# Notebook: A Nanobody Against a Bacterial HEPN Domain

## The starting design

The target is a HEPN domain-containing protein from bacteria, and the chain used here may be only one domain of it. The binder is a nanobody, a single antibody domain that reaches its target mainly through three loops, CDR1, CDR2 and CDR3. Structures and binding verdicts alike are computed, each verdict a prediction read from a modelled interface, and nothing here is measured.

Target sequence: MGVAEAMYEKGKYTYALFVGHLSLEKLLKALVVKTTQKHAPYTHSLPLLADKSGIQIPKKTIKSLARFMEFHFEARYPDEQQNFYKKCTKKFATKKLQEIREAFIWLKERL

Starting binder sequence: QVQLQESGGGLVQAGGSLRLSCAASGQYVEVLDMGWFRQAPGKEREFVALIGGLSGSTYYADSVQGRFTISRDNAETTVYLQMNSLKPEDTAVYYCAADFPGSGLRPGGFDYWGQGTQVTVSS

Predicted complex (target, then binder):
Amino acid sequence: MGVAEAMYEKGKYTYALFVGHLSLEKLLKALVVKTTQKHAPYTHSLPLLADKSGIQIPKKTIKSLARFMEFHFEARYPDEQQNFYKKCTKKFATKKLQEIREAFIWLKERL
Amino acid sequence: QVQLQESGGGLVQAGGSLRLSCAASGQYVEVLDMGWFRQAPGKEREFVALIGGLSGSTYYADSVQGRFTISRDNAETTVYLQMNSLKPEDTAVYYCAADFPGSGLRPGGFDYWGQGTQVTVSS
């Protein structure tokens, strides 16, 4: 989360959200390993990792994790990536980075 | 575990209509991308239609554009394929497929599949 916040402060909004969502990916992979005692799946999907973690995750949080997938630079659907770049203003990034922090804190408490 | 159950297949005459349903059950199914693939005898499985779980965006194969409509009942986590103006070429086993957003899989690489339902379009 520290790197994401530093990028936000420098006005690097799309990269701040990309790095921020990667922090959740690492945390969810750690939760999967803790819960299953196996290697985490080779995936970038936050909601898939959440499902594999075995942790009961609130509906609001799972929906946020699914929405954060638009911050990943390798989009399955090309128009989704272009739409992200167009709407990633400072205001959008501020809101989304706060949502990432909240999810991170919630998940971290269960590690 | 996500499970998918198709229904609504059958025999129909060319020019007719049929509606397929796919019900998803399991954890977090409300965020799944869901869609339809089909496989005719002796052919490879091909993409038909997709609806994004949260976005609601729809995508269609060229061969069905304008004839088929995919939709989703958000309350029931059920996806429908309305198939109009059916042709004998649409005869296939239709598979419901689902994936969590961001799985990194590329065309045909969905994690969850139904058993398939037969659609037969007679001349």

Residues are numbered sequentially along each chain, so binder positions do not follow a standard antibody scheme.

In the starting model, CDR1 lays Y28 against target D51, I57 and I62, and its side chain hydrogen-bonds to the backbone of target I55 and I57. Beside it, Q27 hydrogen-bonds to target Q56, and V31 rests on target K63 and A66. CDR2 places L54 over target K63, A66 and R67, while L50 and Y59 sit against target Y77, and Y59 also hydrogen-bonds to target D79. In CDR3, F100 nestles among target P47, L48 and D51, and P101 lies on target M69. The backbones of P101, G102 and S103 hydrogen-bond to the target's S45 and T43 stretch, and D99 forms a salt bridge with target R76.

This design is the first parent. Each candidate changes one residue of the current parent.

## Candidate 1: E30Y

The substitution replaces a CDR1 glutamate with tyrosine. In the parent, E30 only grazes target K59, I62 and K63.

It seems that E30Y, when placed in the parent, is favorable to predicted binding, by a plain margin. Y30 now lies firmly against the same target residues. The likely reason is that an aromatic ring offers more surface to I62 and to the carbon chains of the lysines than glutamate does. E30Y joins the parent.

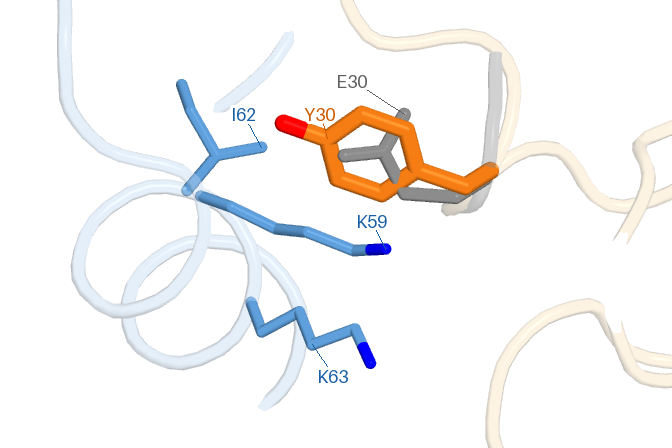
E30Y in close-up, with the old side chain in gray, the new one in orange, and target residues K59, I62 and K63 in blue. Only one of the repeated predictions is pictured each time, with dashes for its possible hydrogen bonds; some don't hold up in repeat predictions, and the text doesn't count them.

## Candidate 2: G102Y

This substitution puts a large aromatic side chain where CDR3 has none. G102 lightly meets target T43, H44, S45 and M69.

For the G102Y variant, binding to the target probably deteriorates. Y102 does find partners: it leans on target M69, A75 and R76 and hydrogen-bonds to target E80, while the binder's E76 gains a salt bridge with target K63. These added contacts don't explain the loss. One possibility is that the bulk of tyrosine strains a spot that suits glycine. The parent keeps G102.

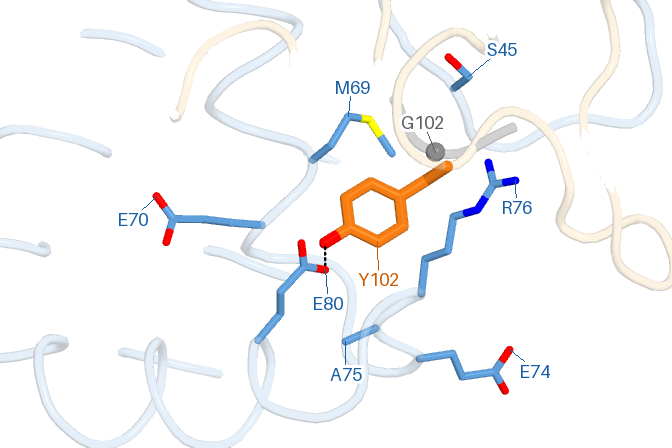
G102Y in close-up, with target residues S45, M69, E70, E74, A75, R76 and E80 drawn.

## Candidate 3: D33P

Here proline replaces an aspartate in CDR1. D33 makes only slight contact with target R76.

As for D33P, the binder is predicted to end up binding much worse. The model finds no reliable placement for P33, so there are no contacts to interpret. Proline restricts the backbone, which may disturb the loop, but that is only a guess. The parent stays as it is.

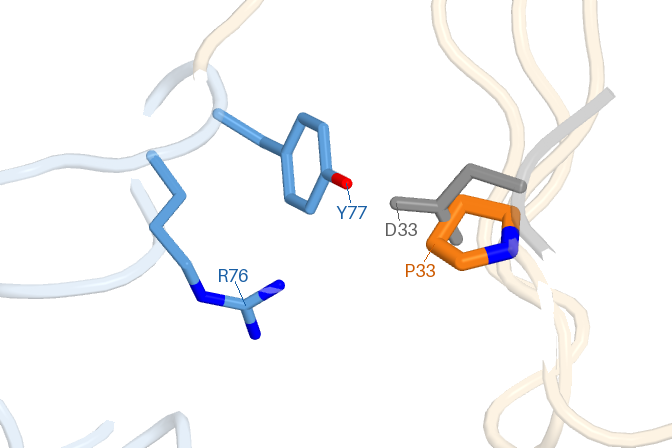
D33P in close-up, with target residues R76 and Y77 drawn.

## Candidate 4: Y28M

The substitution trades a CDR1 tyrosine for methionine, which is flexible and greasy. Y28 sits against target D51 and I62, and its side chain hydrogen-bonds to the backbone of target I55 and I57.

Predicted binding verdict, Y28M in the binder: sharply worsened. M28 still lies against target D51 and I62 and adds P47, but the hydrogen bonds to I55 and I57 are gone. Methionine has no hydroxyl to replace them, which probably accounts for much of the drop. Y28 remains in the parent.

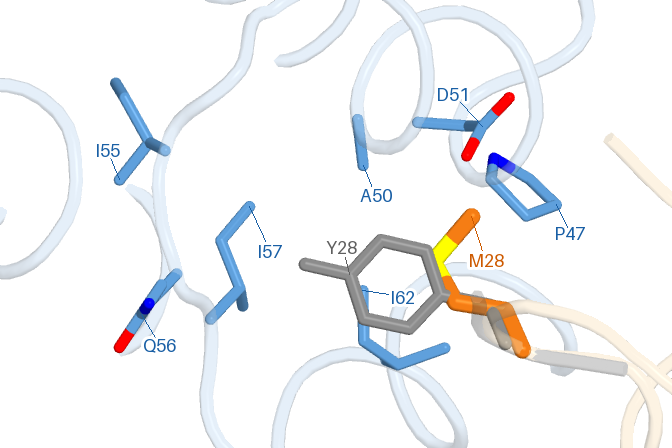
Y28M in close-up, with target residues P47, A50, D51, I55, Q56, I57 and I62 drawn.

## Candidate 5: Y30K

Position 30 is changed again, now from tyrosine to lysine. In the parent, Y30 covers target K59, I62 and K63.

It seems that Y30K, when placed in the parent, is strongly unfavorable to predicted binding. K30 has no dependable modelled position. A plausible cause is charge: the substitution brings a positive side chain toward two target lysines and gives up the aromatic ring. The parent keeps Y30.

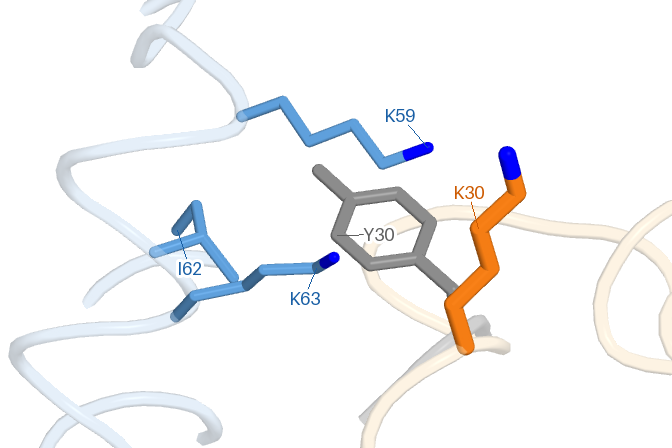
Y30K in close-up, the variant laid onto the earlier design's pose, with target residues K59, I62 and K63 drawn.

## Candidate 6: Y30W

The same tyrosine now becomes tryptophan, which is also aromatic but larger. The contacts at stake are again those with target K59, I62 and K63.

For the Y30W variant, predicted binding to the target probably deteriorates, by a plain margin. W30 still rests on target K59 and K63 but loses I62, while L105 of the binder picks up contact with target E74. The larger ring may simply fit this patch less well than tyrosine. The parent is unchanged.

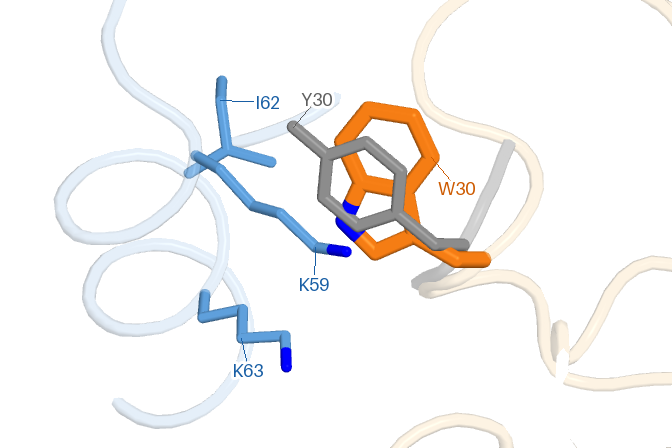
Y30W in close-up, with target residues K59, I62 and K63 drawn.

## Candidate 7: P101L

In CDR3, leucine replaces proline. P101 lies on target M69, and its backbone hydrogen-bonds to target S45.

As for P101L, the binder is expected to end up binding much worse. Yet L101 keeps both the M69 contact and the backbone hydrogen bond to S45. Elsewhere, Y28 reaches target A50, and the binder's E76 pairs with target K63. The contacts give no explanation. Proline's rigidity may help hold the loop in shape, a benefit leucine would lack. P101 stays.

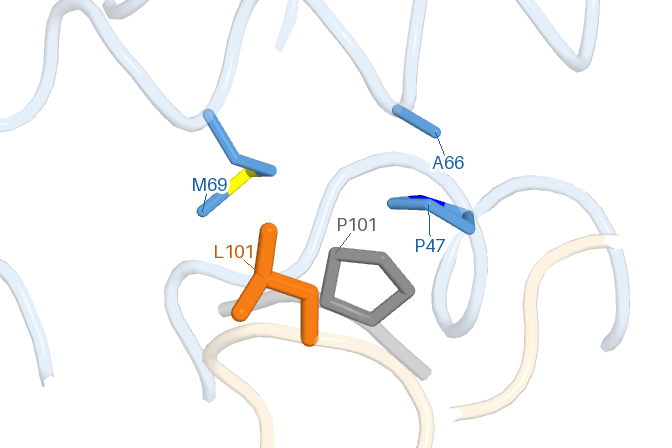
P101L in close-up, with target residues P47, A66 and M69 drawn.

## Candidate 8: L50I

This is a conservative substitution in CDR2, one branched hydrophobic residue for another. L50 rests against target Y77.

Predicted binding verdict, L50I in the binder: steady. I50 makes the same contact with Y77, as might be expected from side chains so alike in size and greasiness. With nothing gained, the parent keeps L50.

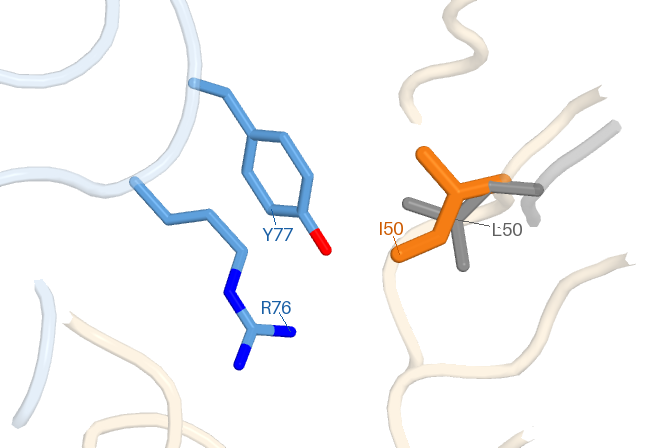
L50I in close-up, with target residues R76 and Y77 drawn.

## Candidate 9: Y28W

Position 28 returns, this time with tryptophan in place of tyrosine. Y28 touches target D51 and I62 and hydrogen-bonds through its side chain to the backbone of target I55 and I57.

It seems that Y28W, when placed in the parent, is strongly unfavorable to predicted binding. No placement of W28 can be trusted, so the fate of each contact is unknown. Tryptophan is bulkier and lacks tyrosine's hydroxyl, and either difference could matter. Y28 remains.

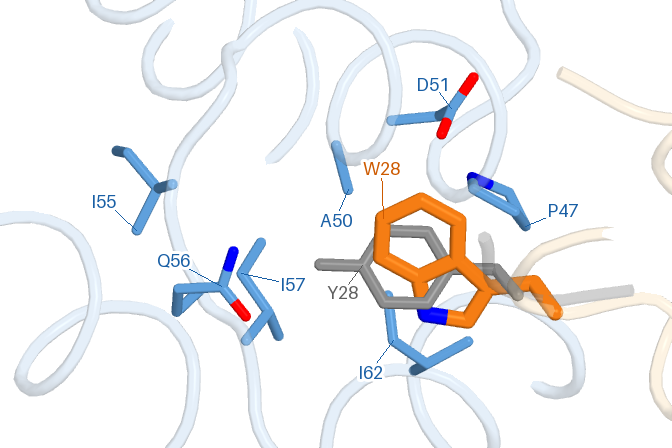
Y28W in close-up, with target residues P47, A50, D51, I55, Q56, I57 and I62 drawn.

## Candidate 10: S103H

The substitution replaces a small CDR3 serine with histidine. S103 brushes target T43, S45 and L48.

For the S103H variant, binding to the target probably persists unchanged. H103 settles more fully against target L48, but this extra contact seems to add little to the prediction. The parent keeps S103.

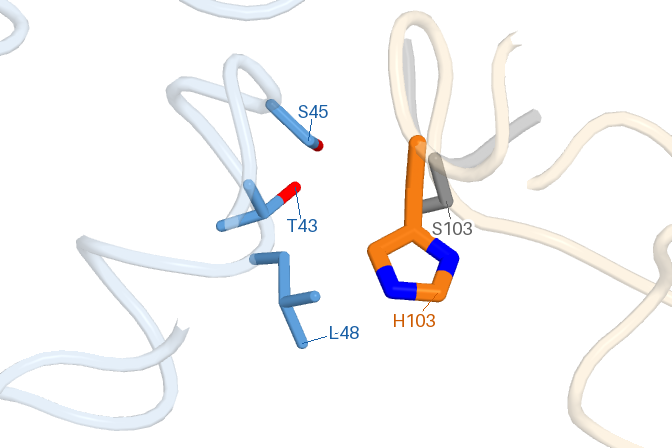
S103H in close-up, with target residues T43, S45 and L48 drawn.

## Candidate 11: L50Y

At position 50, leucine now gives way to the larger, aromatic tyrosine. L50 lies against target Y77.

As for L50Y, the binder is predicted to end up binding about as well as before. Y50 covers target R76 as well as Y77, and the binder's E76 forms a salt bridge with target K63. The wider reach brings no visible benefit, so extra surface seems to count for little here. L50 stays in the parent.

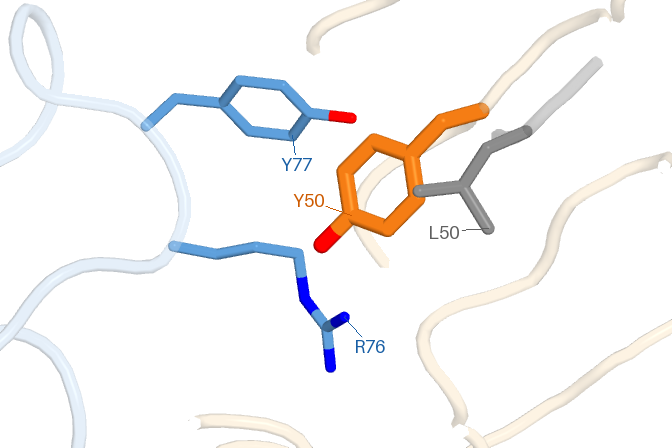
L50Y in close-up, with target residues R76 and Y77 drawn.

## Candidate 12: G52R

This CDR2 substitution introduces a long, positively charged side chain. G52 has no lasting contact with the target.

Predicted binding verdict, G52R in the binder: improved, by a plain margin. R52 lies along target Y77 and forms a salt bridge with target E80. The attraction between opposite charges is the likely source of the gain. G52R is carried forward, and the parent now holds E30Y and G52R.

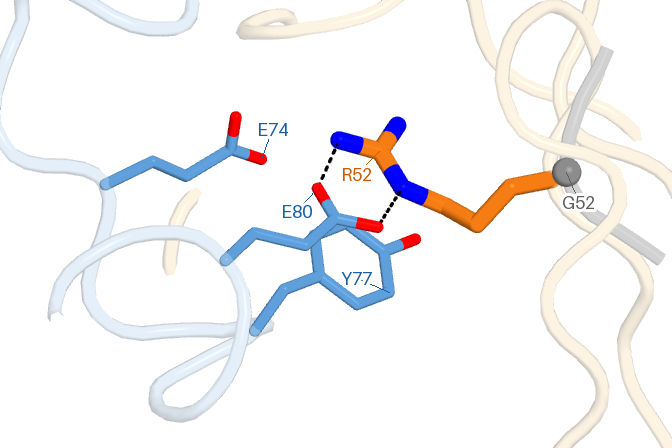
G52R in close-up, with target residues E74, Y77 and E80 drawn.

## Candidate 13: D99S

In CDR3, a charged aspartate becomes a small, neutral serine. D99 forms a salt bridge with target R76.

It seems that D99S, when placed in the parent, is inconsequential for predicted binding. S99 makes no lasting contact with the target, so the salt bridge disappears without a visible penalty. That ion pair probably contributes little in this model. The parent keeps D99.

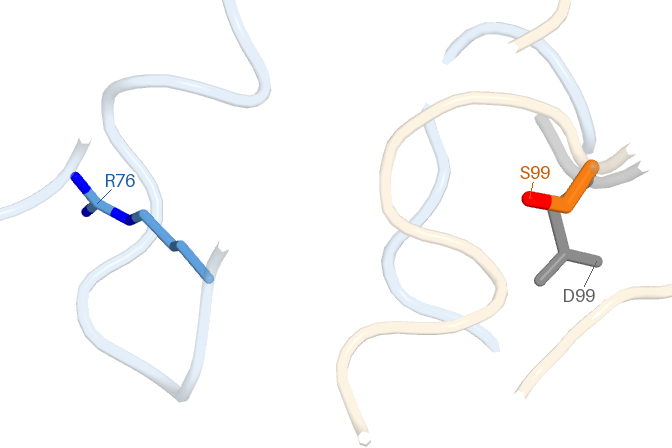
D99S in close-up, with target residue R76 drawn.

## Candidate 14: R52E

The arginine at position 52 is swapped for glutamate, reversing the charge. R52 lies on target Y77 and pairs with target E80.

For the R52E variant, predicted binding to the target probably deteriorates, and by a large margin. E52 holds no steady contact. L50 and Y59 also lose target Y77, and D99 loses target R76, although Y28 gains A50 and the binder's E76 gains K63. Repulsion between E52 and target E80 is a likely contributor. R52 stays.

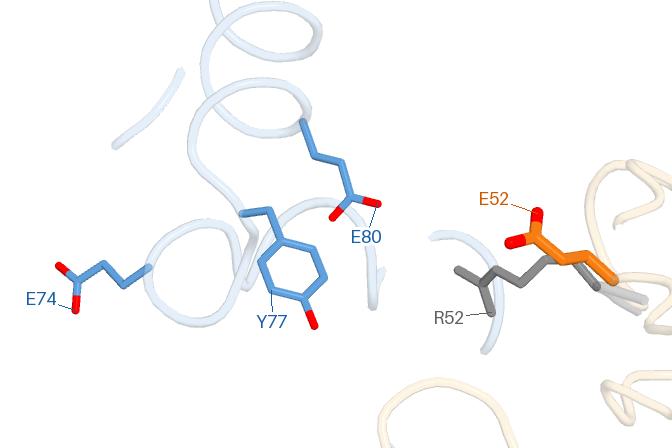
R52E in close-up, with target residues E74, Y77 and E80 drawn.

## Candidate 15: L54Y

Tyrosine replaces leucine near the tip of CDR2. L54 covers target A66 and R67.

As for L54Y, the binder is modelled to end up binding about as well as before. Y54 keeps A66 and R67 and extends to target E70. In addition, Q27 hydrogen-bonds to target D51, and the binder's E76 pairs with target K63. None of this appears to shift the prediction, and the contacts don't show why. The parent keeps L54.

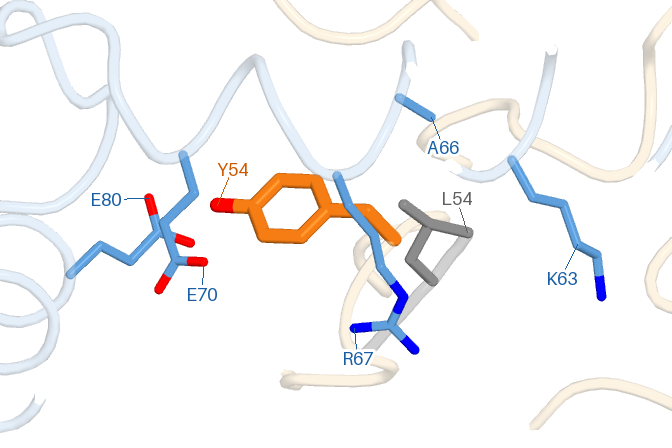
L54Y in close-up, with target residues K63, A66, R67, E70 and E80 drawn.

## Candidate 16: D33S

Position 33 is changed to serine, which is small and uncharged. In the current parent, D33 has no steady contact with the target.

Predicted binding verdict, D33S in the binder: worsened, by a plain margin. S33 makes no steady contact either, and D99 loses its salt bridge with target R76. Since D99S removes that same bridge at no apparent cost, its loss is unlikely to be the whole story. The aspartate may matter within the binder itself, though the contacts cannot show it. D33 remains.

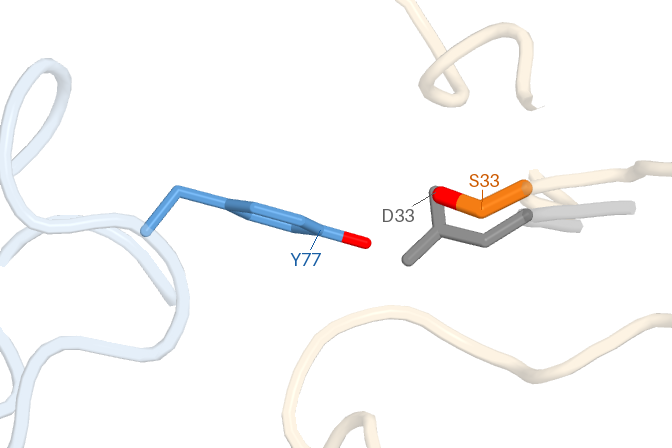
D33S in close-up, with target residue Y77 drawn.

## Candidate 17: L54P

Position 54 is changed again, here from leucine to proline. L54 sits on target A66 and R67.

It seems that L54P, when placed in the parent, is favorable to predicted binding, by a plain margin. P54 keeps the same neighbors. Q27 gains a hydrogen bond to target D51 and the binder's E76 a salt bridge with target K63, but both also appear with L54Y, which brings no gain. Proline's stiffness may help by steadying the loop. L54P joins E30Y and G52R in the parent.

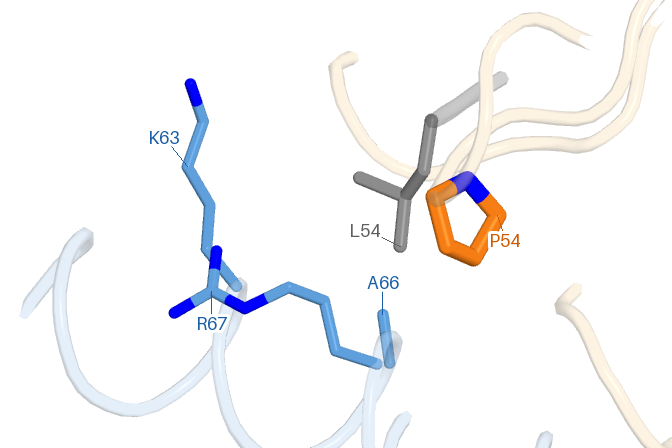
L54P in close-up, with target residues K63, A66 and R67 drawn.

## Candidate 18: V31A

The last substitution trims a CDR1 valine to alanine. V31 rests on target I62, K63 and A66.

For the V31A variant, binding to the target probably deteriorates, by a plain margin. A31 only skims target I62 and A66, while Y59 gains a hydrogen bond to target E80. The smaller side chain likely gives up useful hydrophobic contact. The parent keeps V31.

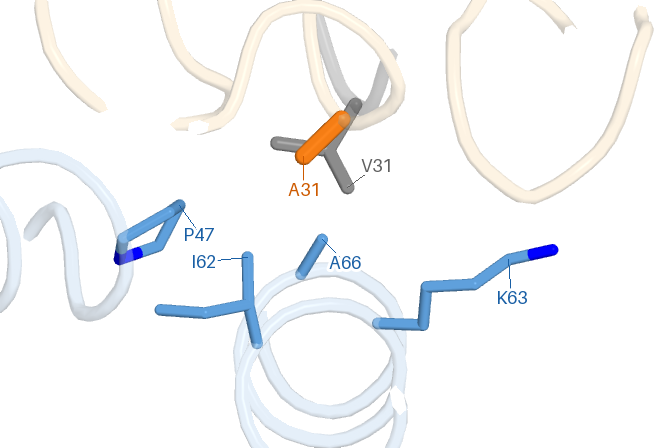
V31A in close-up, with target residues P47, I62, K63 and A66 drawn.

## The final parent

The best design overall is the starting nanobody with E30Y, G52R and L54P, and it is predicted to bind far better than the start.

Final binder sequence: QVQLQESGGGLVQAGGSLRLSCAASGQYVYVLDMGWFRQAPGKEREFVALIRGPSGSTYYADSVQGRFTISRDNAETTVYLQMNSLKPEDTAVYYCAADFPGSGLRPGGFDYWGQGTQVTVSS

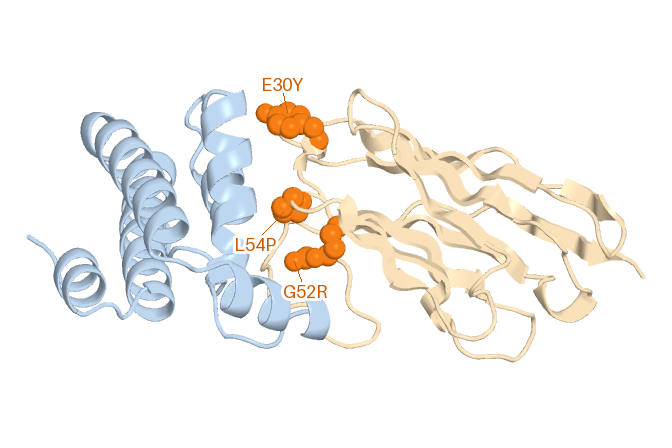
The whole final complex, with the target in pale blue, the binder in pale orange, and the side chains that differ from the start as orange spheres.

## What this target wants from a binder

The predictions favor a CDR1 that covers the target's I55 to A66 stretch with well-fitted side chains. Position 28 calls for tyrosine, which combines an aromatic face with hydrogen bonds to the backbone of I55 and I57; methionine and tryptophan both fare much worse. Position 30 also favors tyrosine, over K59, I62 and K63. Glutamate and tryptophan are weaker there, and lysine, which adds positive charge beside the target's lysines, is much weaker. Position 31 prefers valine to the smaller alanine.

In CDR2, position 52 wants a positive charge to meet target E80. Glycine does less, and glutamate is strongly disfavored. Position 54 favors proline over leucine or tyrosine, perhaps for its rigidity, since the contacts alone don't explain the preference. Position 50 accepts leucine, isoleucine or tyrosine against Y77 with little difference.

In CDR3, the predictions favor keeping P101 and G102 beside S45 and M69: leucine at 101 costs a great deal and tyrosine at 102 a plain amount, even though both make contacts. F100, set among P47, L48 and D51, looks important but is never varied. Positions 99 and 103 are more forgiving, at least toward serine and histidine respectively.

Position 33 is a caution. It barely meets the target, yet both proline and serine lower the prediction, so aspartate is best left alone. More broadly, added contacts are a poor guide by themselves. What the predictions favor is a good fit in CDR1, charge matched to E80, and CDR3 loop residues left undisturbed.